Scientist: A tyrosine, with its broad ring and polar tip, sits on a strand of our target, a macro domain-containing protein. The target sequence is: MKKLQGDLLAFALEGTFDVIVHGCNCQGHMGAGIAKSIKIQFPEAFIADKQTTAGDFDRLGTYSTAHIQRDDDDSTTIQFYIVNAYTQFHWKGKGVKADYHAIRGVFSKLKQEFSGLRIGYPRIGAGLAGGDWALISEIIDEELEGEDHTLVEFVPPPPHPEQEGLSKKRSTMDHMTKTGRKKFKK

The binder is a nanobody, numbered sequentially rather than by an antibody scheme, and it starts as: DVQLVESGGGLVQPGGSLRLSCAASGFTSSLKVMGWFRQAPGKEREFIGAIVLLVSRTYYAVSEKGRFTISRDNSKNTLYLQMNSLRPEDTAVYYCAAASRGLTEFYAELFDYWGQGTLVTVSS

The two are predicted to dock like this:
């Protein structure tokens, strides 16, 4: 797998990925981690998640999708898909909540549906879900063999007066140039 | 069960412009990639560019960067190739092609459906 450091959602808005994937529980609750950020920034993904049946065990190993389109007046369009991957049944409980069979099932289906696309994802199933990333990353590499896929390791932006990354930005950053609020560390 | 029909070919002077169209019909919901190829007399079929339909992202052959633009109408059943600054070496039969599988490489052999082609002649 390829690796980048940064913010998965910012990369998606810059046109880096055609598909971004995040882990979800089967309870219809996007309350923590990147799922909360996705709910806030991309309500389409939350709506898609709410259209699934909360508590449905058959959701495990499947996903729902939302098509994101953000137009501007310059005829530039950023399009990508957000995948709500049902990789754990419930968000509560002790121990490992991530389901490795579900993770494999999701990524197998993603290859079938999104083959040829640029796929970005965080450390799905690790962190709050308690999964072993070494095992999960191996599963992802196996199921997405031959595909363009990238792990984005979250790196928070520097404290507000010290922001960087200008030289690595795409047209969105050039378009934004919110220089009054954006400072790059030297 | 996809049919592709190209149109818009013809005679054009060097430096001129031409827009080709490709109308898709049949089971077009299965398509994941559409693209343009061309074949000059006595040469192999050459990739021009492609569009990934799900997200409308385009790819171009390095040699064609900046002169040719791929676009789609909002109905998503018609693919366009805008060709600018045409040269005599652009004379070829232009083919629309489509694939039902995602592609990470755009070799002609990976495309499942082909149009009949439209002739473009660039001559003074």

Colleague: Every structure and binding outcome here is computed, not measured. The starting design has no reliably predicted position on the target.

Scientist: Then the binder's Leu103, in the CDR3 loop, has no known partner. Does L103T outperform the starting design?

Colleague: No, it is predicted to underperform. The threonine candidate also lacks a dependable pose, so contacts cannot explain the drop.

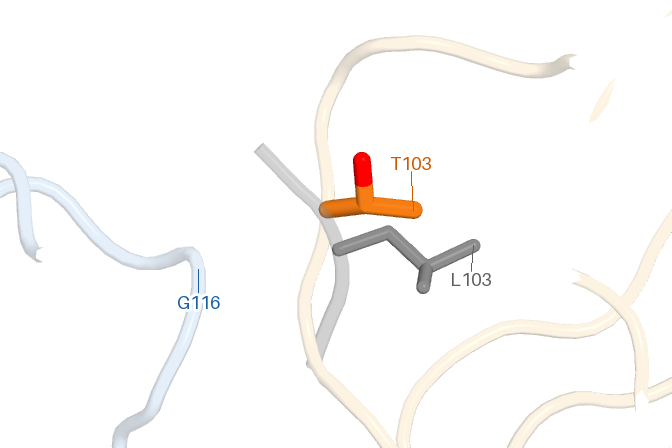
L103T is shown with the old side chain in gray, the new one in orange and target Gly116 in blue. In every panel, a dashed line is a polar contact in that particular model; a bond that most other predictions lack is treated as absent in the text.

Scientist: Does L103F, at that same unplaced leucine, reduce affinity?

Colleague: No, predicted affinity seems steady. The pose remains uncertain, and the starting design stays the current lead.

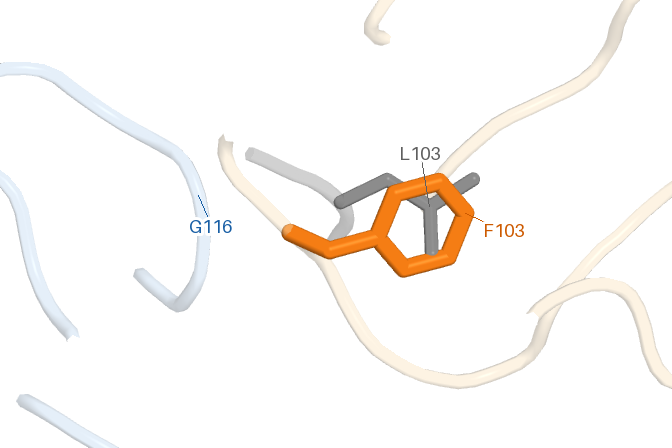
L103F is shown with target Gly116.

Scientist: Binder Arg57, in CDR2, has no assignable contacts either. If R57Y were built, would it beat the current lead?

Colleague: Probably not; it is expected to fall short. Tyrosine removes a positive charge, but without a trustworthy pose the cause is unclear.

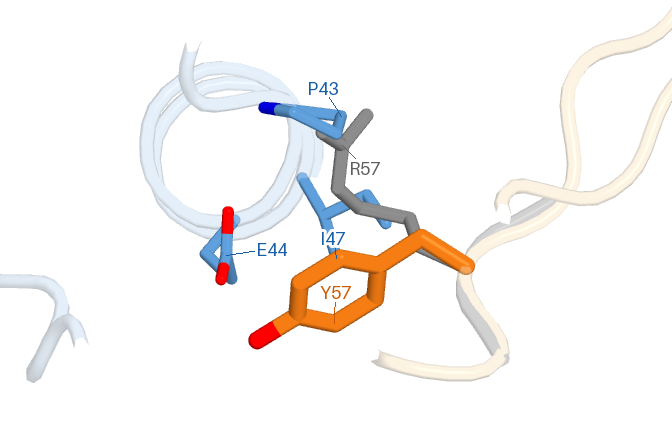
R57Y is shown with target Pro43, Glu44 and Ile47, the old binder overlaid on the new pose.

Scientist: G102S adds a side chain at binder Gly102, also unplaced, in CDR3. Better, worse or a tie?

Colleague: Worse, by prediction. Serine restricts the backbone more than glycine, though no settled pose shows whether that matters here.

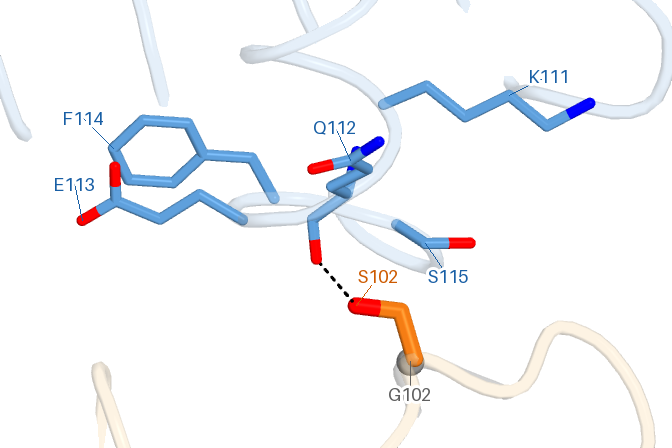
G102S is shown with target Lys111 through Ser115, the old binder overlaid on the new pose.

Scientist: In CDR1, binder Lys32 has no established partner. Is K32H likely to reinforce the interaction?

Colleague: No, the prediction is that it undermines it. The binder's placement is still unresolved, leaving no structural explanation.

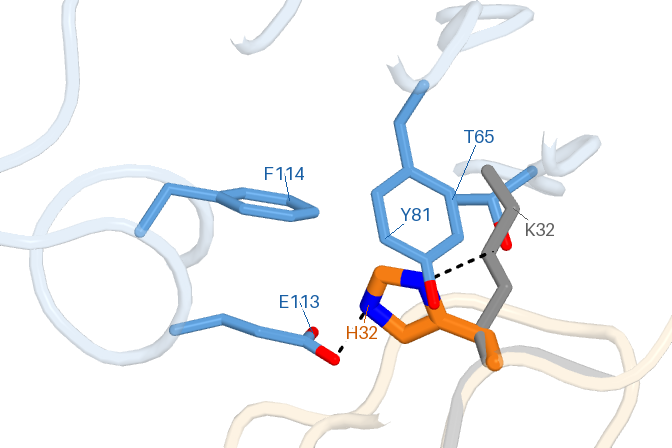
K32H is shown with target Thr65, Tyr81, Glu113 and Phe114, the old binder overlaid on the new pose.

Scientist: The partners of binder Val52, in CDR2, are equally uncertain. Should V52F be avoided?

Colleague: No, it greatly boosts predicted binding. A credible pose emerges, with Phe52 resting against target Gly116 and Leu117. Glycine leaves the loop backbone accessible and leucine offers a nonpolar surface, which probably suits a broad, flat ring. This candidate becomes the current lead.

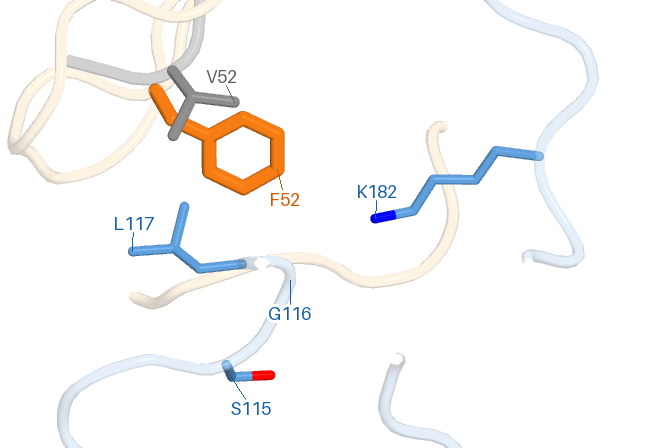
V52F is shown with target Ser115, Gly116, Leu117 and Lys182.

Scientist: With Phe52 in place, binder Gly102 just grazes target Ser115. Does G102S outperform the current lead in this setting?

Colleague: No, it is predicted to underperform badly, and the pose becomes unreliable. Serine loses in both backgrounds, suggesting that this position needs glycine's small size or backbone freedom.

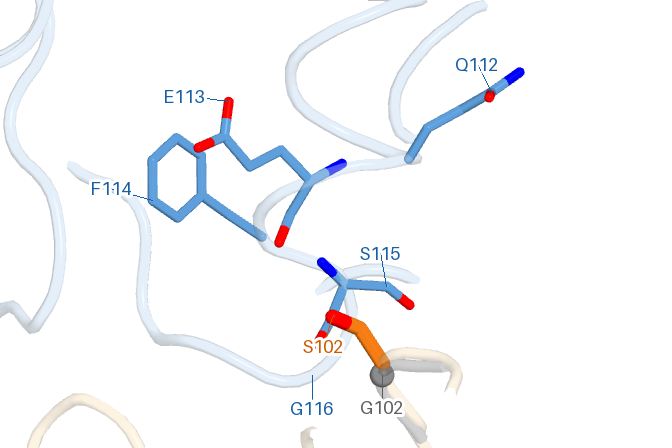
G102S is overlaid on the earlier pose, with target Gln112 through Gly116.

Scientist: Binder Lys32 now hydrogen-bonds to the backbone of target Glu113, in a helix. Does K32N reduce affinity?

Colleague: Yes, computed affinity seems to decrease. The binder shifts, and Asn32 finds no lasting contact. Asparagine, like histidine earlier, may lack the reach and charge that let lysine engage a backbone carbonyl.

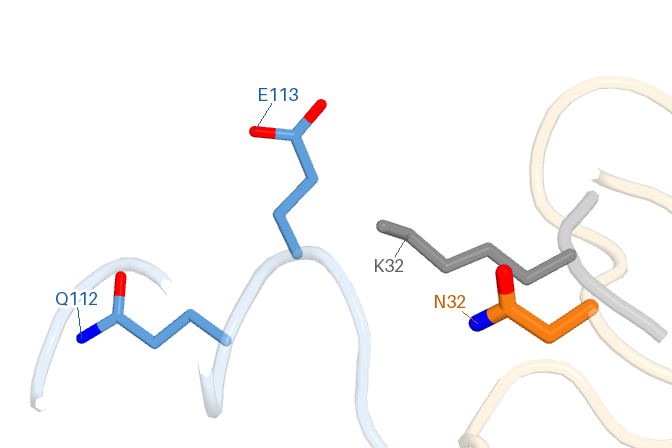
K32N is shown with target Gln112 and Glu113.

Scientist: Binder Arg57 lies against target Asp18 and Arg118, forming a salt bridge with the first despite the like charge of the second. If built, would R57L beat the current lead?

Colleague: Probably not; it is expected to fall far short, with no dependable pose. Leucine removes any repulsion from Arg118, but losing the salt bridge plausibly costs much more.

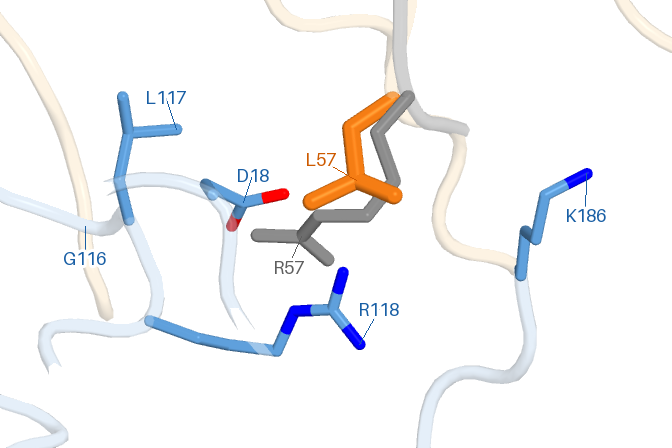
R57L is overlaid on the earlier pose, with target residues including Asp18, Leu117 and Arg118.

Scientist: Binder Val55, in CDR2, nestles against target Asp18 and the strand residues Gln79 and Tyr81. Would you tag V55A better, worse or a tie?

Colleague: Worse, by a large predicted margin, and the binder can no longer be placed with confidence. Alanine is probably too small to fill the space beside the tyrosine ring.

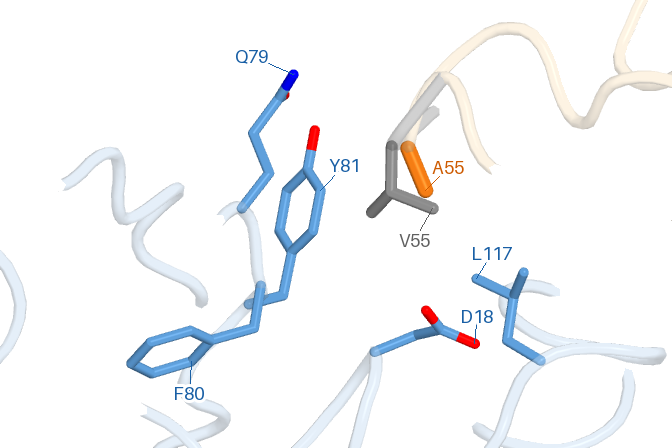
V55A is overlaid on the earlier pose, with target residues including Asp18, Gln79 and Tyr81.

Scientist: Binder Thr58, also in CDR2, makes no persistent contact with the target. Is T58E likely to reinforce the interaction?

Colleague: No, modelled binding stays about as it is. The pose moves, but Glu58 finds no stable partner either, which may be why the added charge matters little. The current lead keeps threonine.

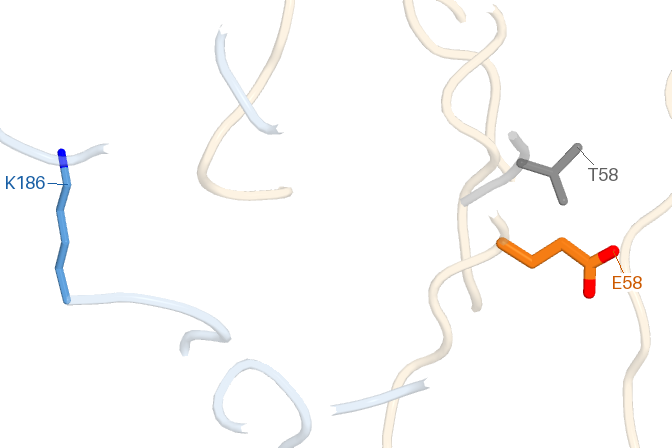
T58E is shown with target Lys186.

Scientist: Binder Phe52 covers target Gly116 and Leu117. Should F52T be avoided?

Colleague: Yes, predicted binding drops. Thr52 keeps Leu117 but loses Gly116. As the binder shifts, its Gly102 backbone gains a hydrogen bond to target Ser115 and its Thr104 meets target Gly116, yet these apparently fail to compensate. Threonine, like the original valine, probably covers too little of the loop.

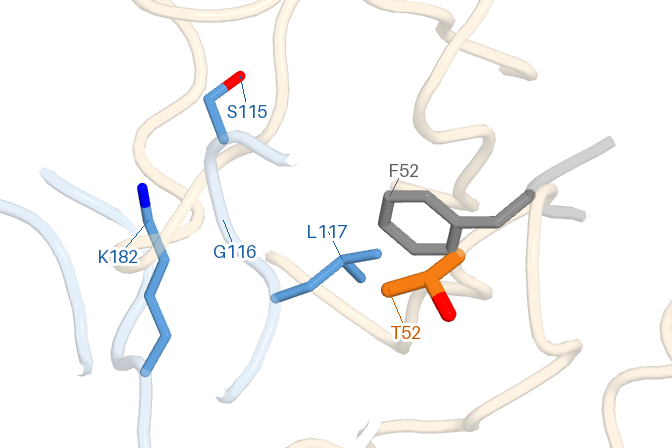
F52T is shown with target Ser115, Gly116, Leu117 and Lys182.

Scientist: Binder Leu103 only brushes target Ser115 and Gly116. With Phe52 present, does L103F outperform the current lead?

Colleague: Yes, it is predicted to outperform, and it becomes the current lead. Phe103 still only skims those residues, but the pose adjusts and the binder's Gly102 backbone hydrogen-bonds to target Ser115. The ring may help indirectly by positioning CDR3. That could explain why the same substitution is neutral in the starting design, which has no settled pose to refine.

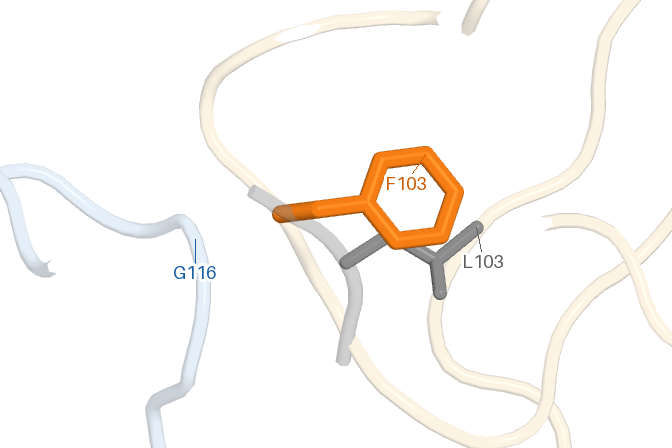
L103F is shown with target Gly116.

Scientist: Binder Arg57 still pairs with target Asp18 and sits against target Arg118. Does R57N reduce affinity?

Colleague: Yes, predicted affinity falls sharply, and no reliable pose remains. Asparagine is polar but short and neutral. Since tyrosine and leucine also lose here, the likely requirement is a positive charge that can reach Asp18.

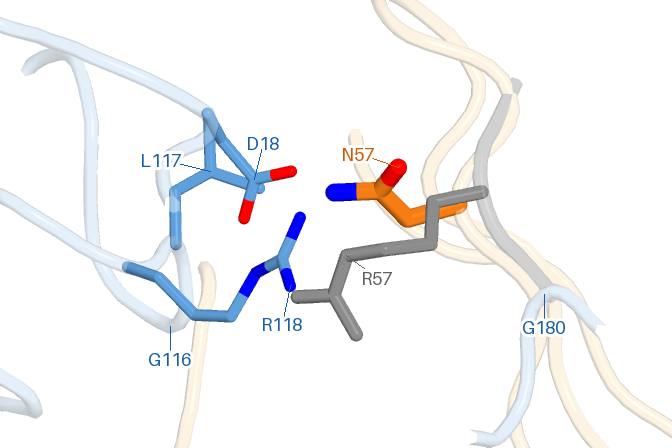
R57N is overlaid on the earlier pose, with target residues including Asp18, Leu117 and Arg118.

Scientist: Binder Val55 still touches target Asp18, Gln79 and Tyr81. Supposing V55I were built, would it beat the current lead?

Colleague: Probably not; it is expected to bind less well. Ile55 keeps Asp18 and Tyr81 but trades Gln79 for target Leu117, while the binder shifts and its Leu54 loses hold of Leu117. The extra carbon may crowd that neighbour. With alanine apparently too small, valine looks the closest fit of the three.

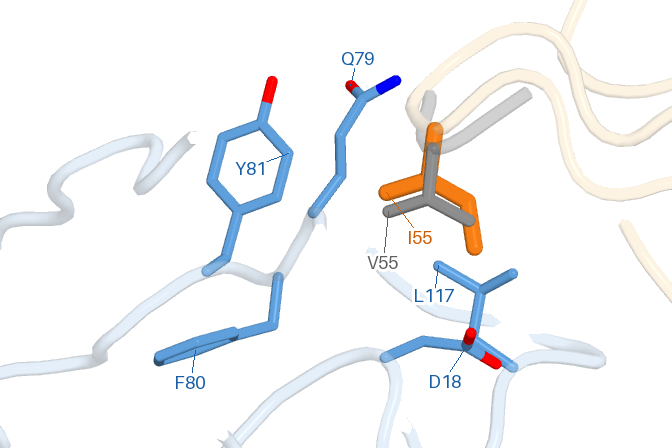
V55I is shown with target Asp18, Gln79, Phe80, Tyr81 and Leu117.

Scientist: Which candidate comes out best overall?

Colleague: V52F+L103F, which is predicted to bind far better than the starting design, although confidence in its interface is only moderate. Its sequence is: DVQLVESGGGLVQPGGSLRLSCAASGFTSSLKVMGWFRQAPGKEREFIGAIFLLVSRTYYAVSEKGRFTISRDNSKNTLYLQMNSLRPEDTAVYYCAAASRGFTEFYAELFDYWGQGTLVTVSS

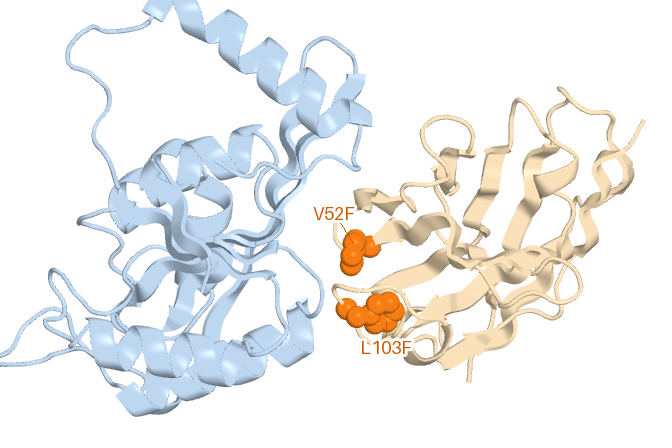
The whole final complex is shown with the target in pale blue, the binder in pale orange and the side chains changed by V52F+L103F as orange spheres.

Scientist: So what does this target want from a binder?

Colleague: The predictions favor an interface built around CDR2. They prefer an aromatic ring at binder position 52, against target Gly116 and Leu117, and a side chain of valine's size at 55, against target Asp18, Gln79 and Tyr81. Between them, binder Leu54 meets a hydrophobic patch of target Tyr81, Phe114 and Leu117, though no substitution tests its importance. Binder Arg57 supplies the long, positive side chain that pairs with target Asp18.

Around that core, they favor binder Lys32 reaching the backbone of target Glu113, and binder Gly102 bonding through its own backbone to target Ser115. Phenylalanine at binder position 103 helps once Phe52 is present, seemingly indirectly. Binder Thr104 rests on target Glu147 but is untested, while binder position 58 tolerates glutamate without benefit.

In the binder, the predictions argue against small branched residues at 52, shrinking or enlarging Val55, neutralizing Arg57, shortening Lys32 and putting serine at 102. Threonine at 103 is also disfavored, at least in the starting design.